Engineer: The target is a universal stress protein from Klenkia, possibly a single domain of it: MELGQVDGSWPGADAWLVCGVSGSPNSRAALRWALREAAERDAKVMAVRVWAGGAAAARAECERDLVATVRAAVQDTGVRGRTWVRLLDGDPDGVLAALAEEADLLVLGSHEVSHGG

The starting minibinder has 66 residues: QNYYFLIVIKKLKNGHFLLTLYMVKGENSPTAIELKAIEVPSPKDILKAIKILNKKAEKVEKELSQ

Where does it sit?

Analyst: Its first strand pairs with the target's backbone at Leu106, Leu108 and Ser110. Side chains from that strand face the target helix bearing Ala29, Ala30 and Trp33, while the binder's helix reaches Asp93, Leu96 and His111. Every structure and outcome here is a computational prediction, with no assay behind it.

Engineer: If L6D were made, would binding suffer?

Analyst: Yes, predicted binding would suffer. The binder's Leu6 rests against the target's Ala30 and Trp33, whereas aspartate keeps only Ala30. A short, charged side chain probably suits this nonpolar patch poorly.

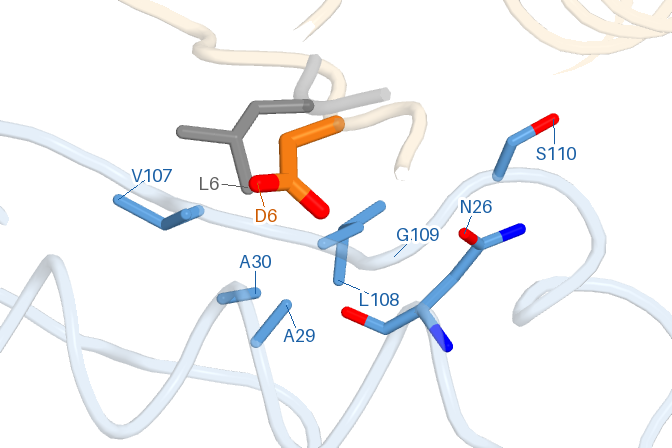
L6D near the target's Ala29 and Ala30, with the old side chain gray, the new one orange and target residues blue. In every panel, a dashed line is a polar contact in that particular model; only those that persist from model to model count as bonds in the text.

Engineer: Is I9M a gain-of-affinity substitution?

Analyst: No, it reduces predicted affinity. Methionine keeps the binder's backbone bond and packing with target Leu106 and adds Ala100, so the contacts don't explain the loss. Perhaps the strand prefers a beta-branched residue here.

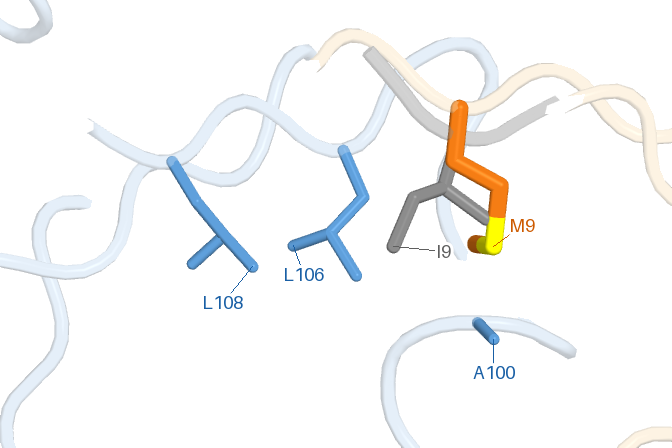
I9M beside the target's Ala100, Leu106 and Leu108.

Engineer: Up, down or flat: how does F17Y affect binding?

Analyst: Flat, as modelled. Either ring on the binder's second strand lies against target Ala100 and Glu101, and the added hydroxyl finds no new partner.

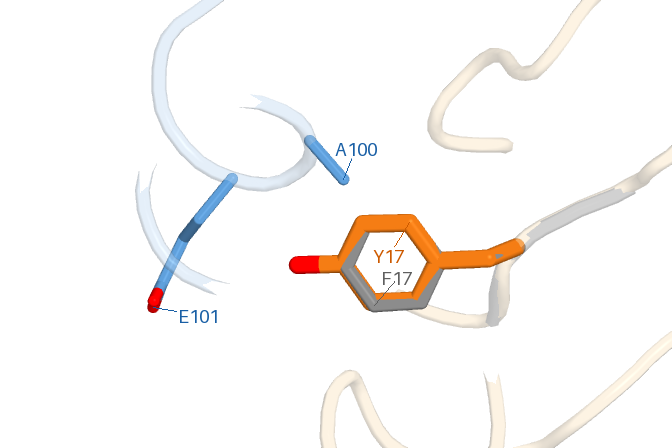
F17Y by the target's Ala100 and Glu101, with the old binder superposed on the new pose.

Engineer: Verdict on K10Q?

Analyst: Neutral in the prediction. Glutamine preserves the binder's contact with target Leu105 and also reaches target Val6. The positive charge seems dispensable.

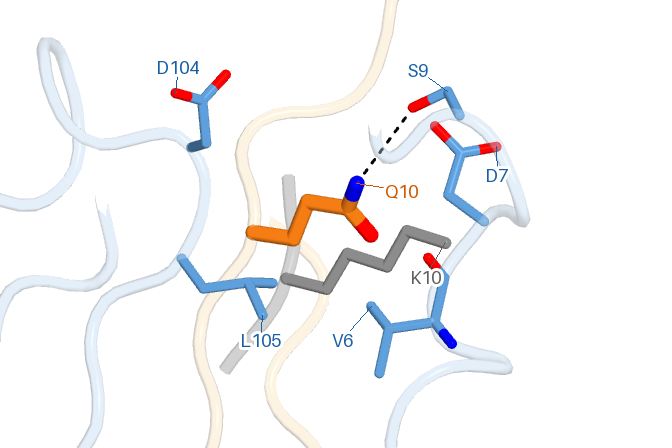
K10Q near the target's Val6, Asp104 and Leu105.

Engineer: Is binding preserved, improved or reduced following K10E?

Analyst: Predicted binding is preserved. Even with the charge reversed, the binder still touches target Leu105, probably through the side chain's carbon stem.

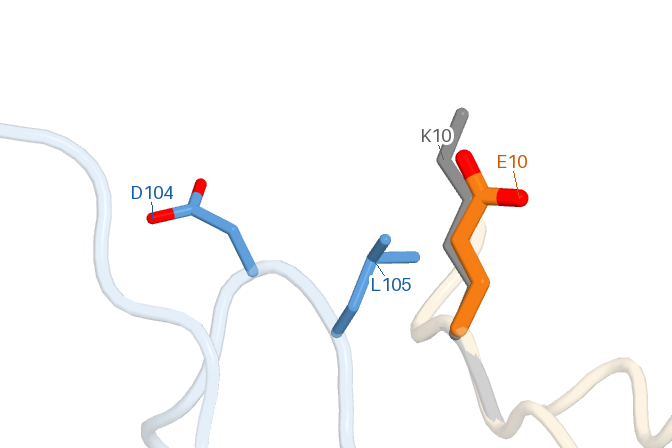
K10E beside the target's Asp104 and Leu105.

Engineer: If I46L and N54D were made together, would binding suffer?

Analyst: No, predicted binding would improve, and this variant becomes the parent sequence. In the binder's helix, Leu46 meets target Leu96 as isoleucine did. Asp54 keeps asparagine's hydrogen bond to target Ser110 but loses its His111 contacts. Elsewhere, binder Val24 gains target Trp33. The contacts offer no clear explanation, and neither change can take the credit alone.

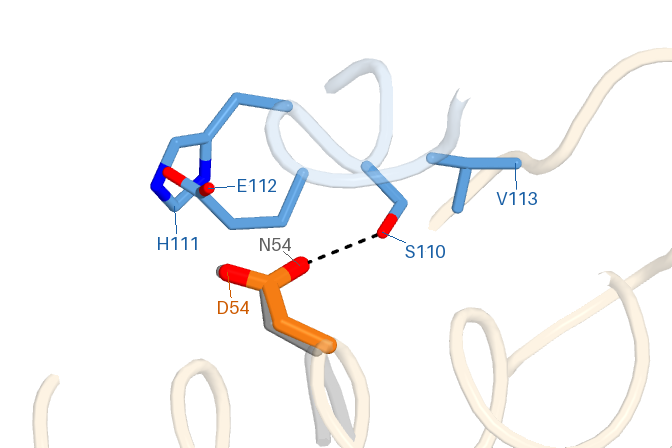
N54D near the target's Ser110, His111 and Val113.

Engineer: Is F5V a gain-of-affinity substitution?

Analyst: Yes, computed affinity improves, so it joins the parent sequence. The binder's Phe5 leans on target Val113. Valine instead nestles against Ser110, keeps the backbone pairing there and adds a backbone hydrogen bond to Asn26. Binder Tyr4, Leu6 and Val8 also gain contacts, suggesting that removing the ring lets the strand settle closer.

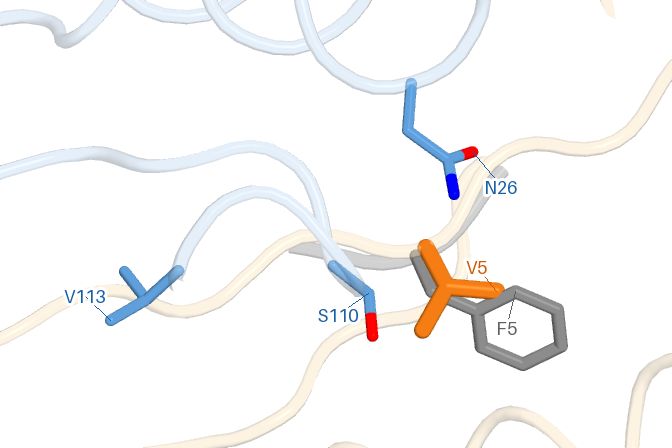
F5V among the target's Asn26, Ser110 and Val113.

Engineer: Up, down or flat for L21I?

Analyst: Predicted binding is flat. The binder's Leu21 only grazes target Ser110, and isoleucine makes no lasting contact, so there seems little to lose.

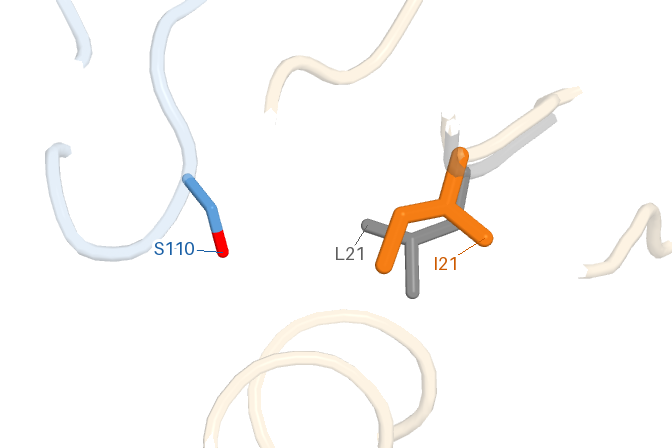
L21I near the target's Ser110.

Engineer: Verdict on V5K with N28A?

Analyst: Neutral, as computed. Binder Lys5 gives up valine's packing against target Ser110 but retains the backbone bonds to Asn26 and Ser110. In the binder's loop, Ala28 loses asparagine's hydrogen bond to target Arg36. Neither lost contact appears essential.

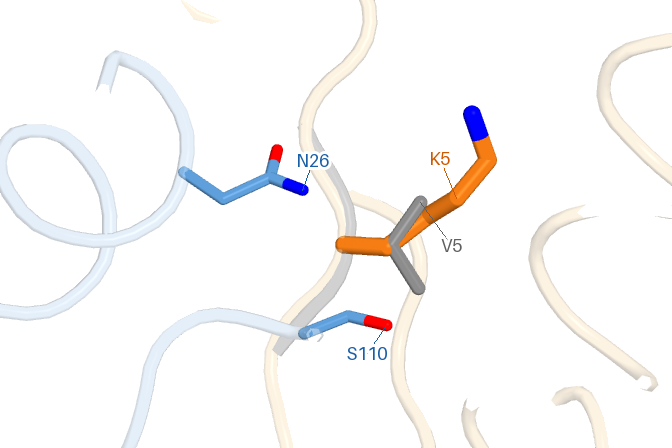
V5K beside the target's Asn26 and Ser110.

Engineer: Is binding preserved, improved or reduced following L6F?

Analyst: Improved in the prediction, and the parent sequence takes it on. Binder Phe6 touches the same target residues as leucine: Ala29, Ala30 and Trp33. The larger ring plausibly fills the space beside the small alanines and the tryptophan more fully, which also fits aspartate's poor showing.

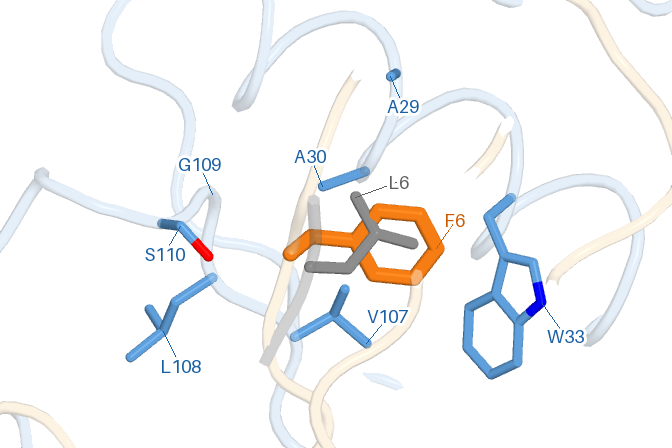
L6F beside the target's Ala29, Ala30 and Trp33.

Engineer: If V5N were made, would binding suffer?

Analyst: No, it is expected to hold steady. Like lysine, binder Asn5 loses the packing on target Ser110 yet keeps the backbone bonds to Asn26 and Ser110. Those bonds may matter more than the side chain.

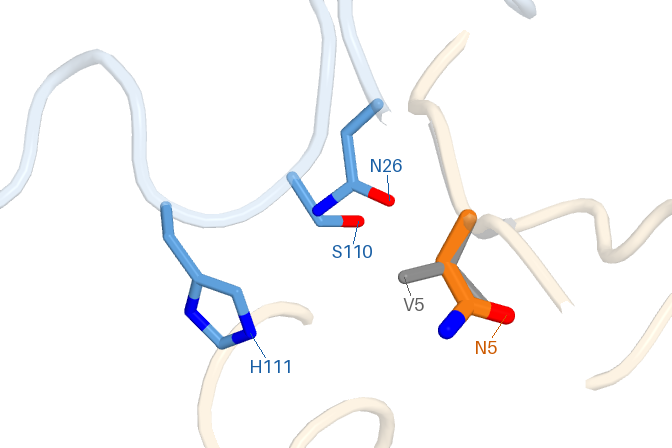
V5N near the target's Asn26, Ser110 and His111.

Engineer: Do E27I and L46I together give a gain of affinity?

Analyst: No, predicted affinity is unchanged. In the binder's loop, Ile27 still lies against target Arg28, Ala29 and Arg32, but lacks glutamate's salt bridges to both arginines. Such surface pairs may add little because water competes for them. Binder position 46, back to isoleucine, only brushes the target either way.

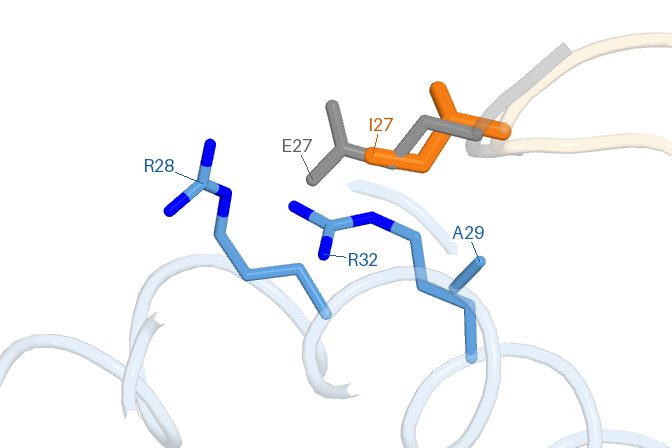
E27I by the target's Arg28, Ala29 and Arg32.

Engineer: Up, down or flat for K10E on the present parent sequence?

Analyst: Flat again in the prediction. Binder Glu10 stays against target Leu105, just as lysine does.

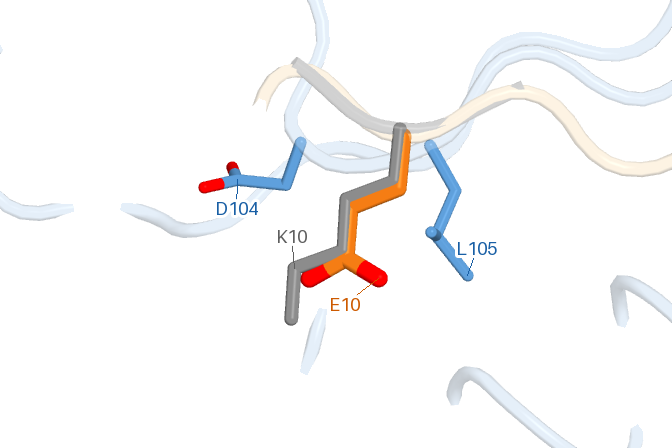
K10E near the target's Asp104 and Leu105.

Engineer: Verdict on I7W?

Analyst: Detrimental, as modelled. Binder Trp7 keeps the backbone pairing with target Leu108, but binder Val5 loses a backbone bond to Ser110, and binder Glu27 loses packing against Ala29 and Arg32. The bulky ring may nudge the strand out of its best position.

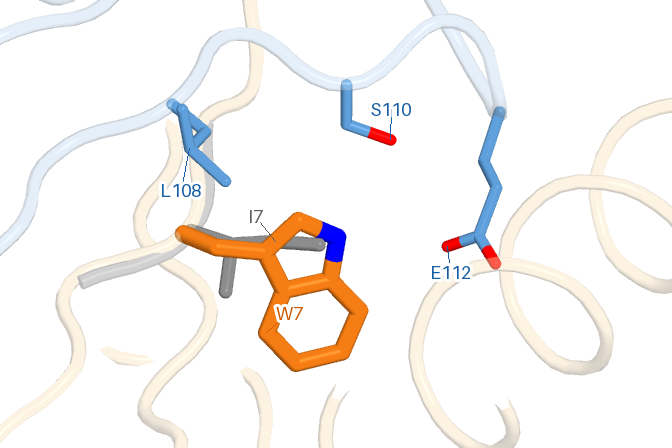
I7W near the target's Leu108, Ser110 and Glu112.

Engineer: Is binding preserved, improved or reduced following F6E with P43F?

Analyst: Predicted binding is greatly reduced. Binder Glu6 loses target Ala29 and puts a charge against Ala30 and Trp33. Binder Phe43 presses on target Ala97, which proline scarcely reaches. The earlier aspartate result makes position 6 a likely cause, but replacing the helix's proline could contribute too.

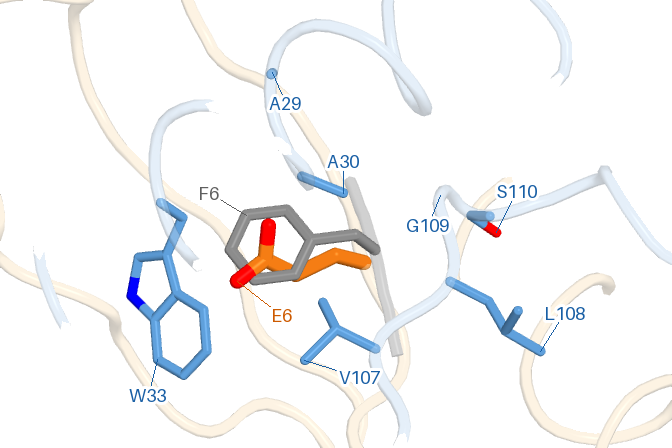
F6E beside the target's Ala29, Ala30 and Trp33.

Engineer: If N2E and K10Q were both made, would binding suffer?

Analyst: No, predicted binding would hold steady. Binder position 2 makes no lasting target contact with either residue, and Gln10 maintains lysine's contact with target Leu105.

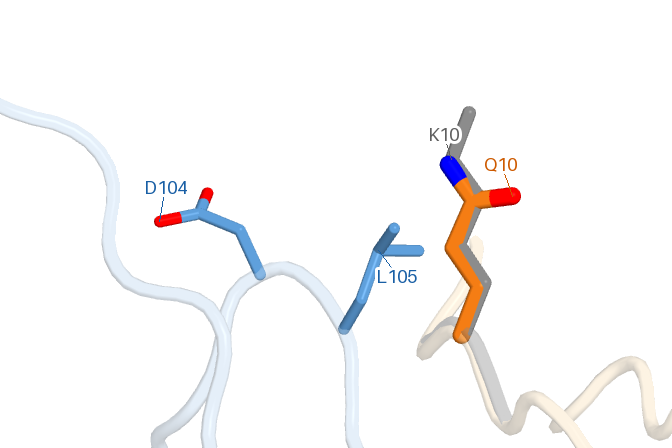
K10Q beside the target's Asp104 and Leu105.

Engineer: Is I9V a gain-of-affinity substitution?

Analyst: No, computed affinity is unchanged. Binder Val9 loses side-chain packing with target Leu106 but keeps the backbone bond. Since valine is tolerated and methionine fares worse, a compact, branched shape may count for more than reach.

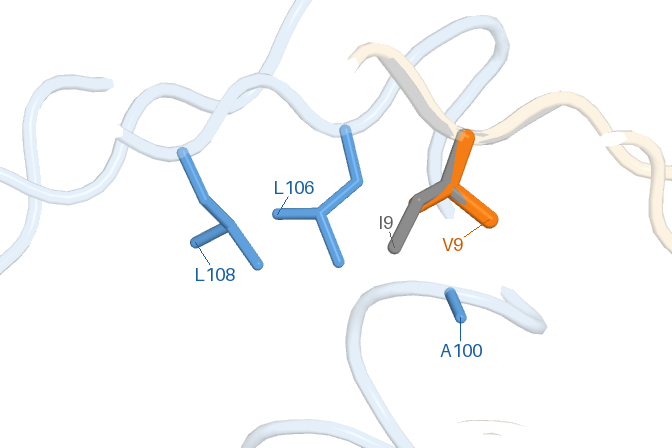
I9V near the target's Ala100, Leu106 and Leu108.

Engineer: Up, down or flat for I7L with E27A?

Analyst: Flat, as predicted. Binder Leu7 keeps the backbone bond to target Leu108 and adds side-chain contact with it, apparently fitting better than tryptophan. Binder Ala27 gives up glutamate's packing and its salt bridges to target Arg28 and Arg32, again suggesting they are dispensable.

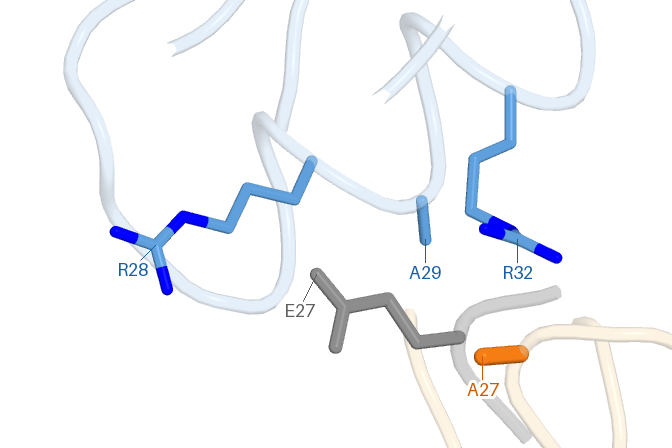
E27A by the target's Arg28, Ala29 and Arg32.

Engineer: Which design comes out best?

Analyst: The one carrying F5V, L6F, I46L and N54D: QNYYVFIVIKKLKNGHFLLTLYMVKGENSPTAIELKAIEVPSPKDLLKAIKILDKKAEKVEKELSQ

Its predicted binding is far better than the starting design's, and the interface is modelled with confidence.

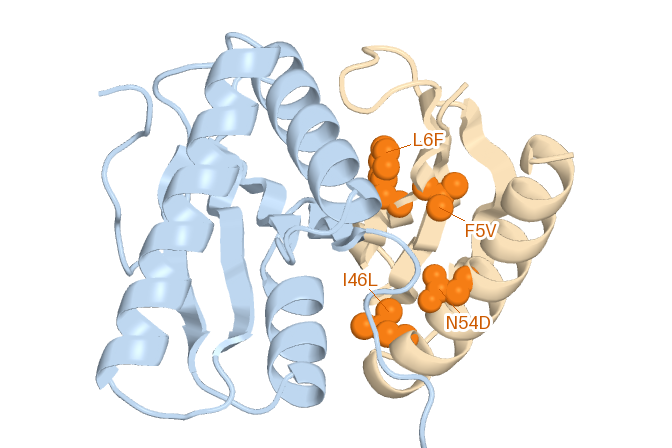
The final complex, with the target pale blue, the binder pale orange and side chains that differ from the start as orange spheres.

Engineer: So what does this target want from a binder?

Analyst: The predictions favor a strand whose positions 5, 7 and 9 pair with the target's backbone at Ser110, Leu108 and Leu106. Binder position 6 does best with a large nonpolar side chain against target Ala29, Ala30 and Trp33, with phenylalanine ahead of leucine and binder Val8 packing alongside. Position 5 accepts valine, lysine or asparagine, all of which allow a backbone bond to target Asn26. Position 7 suits isoleucine or leucine, and position 9 isoleucine or valine.

Around that strand, the modelled binder has an aromatic ring at 17 against target Ala100 and Glu101, Lys11 paired with Glu101, and Asp54 by His111 and His115, though their individual contributions remain unknown. Binder positions 2, 10, 21, 27 and 28 look tolerant. The predictions argue against an acidic residue at 6, phenylalanine at 5, tryptophan at 7 and methionine at 9.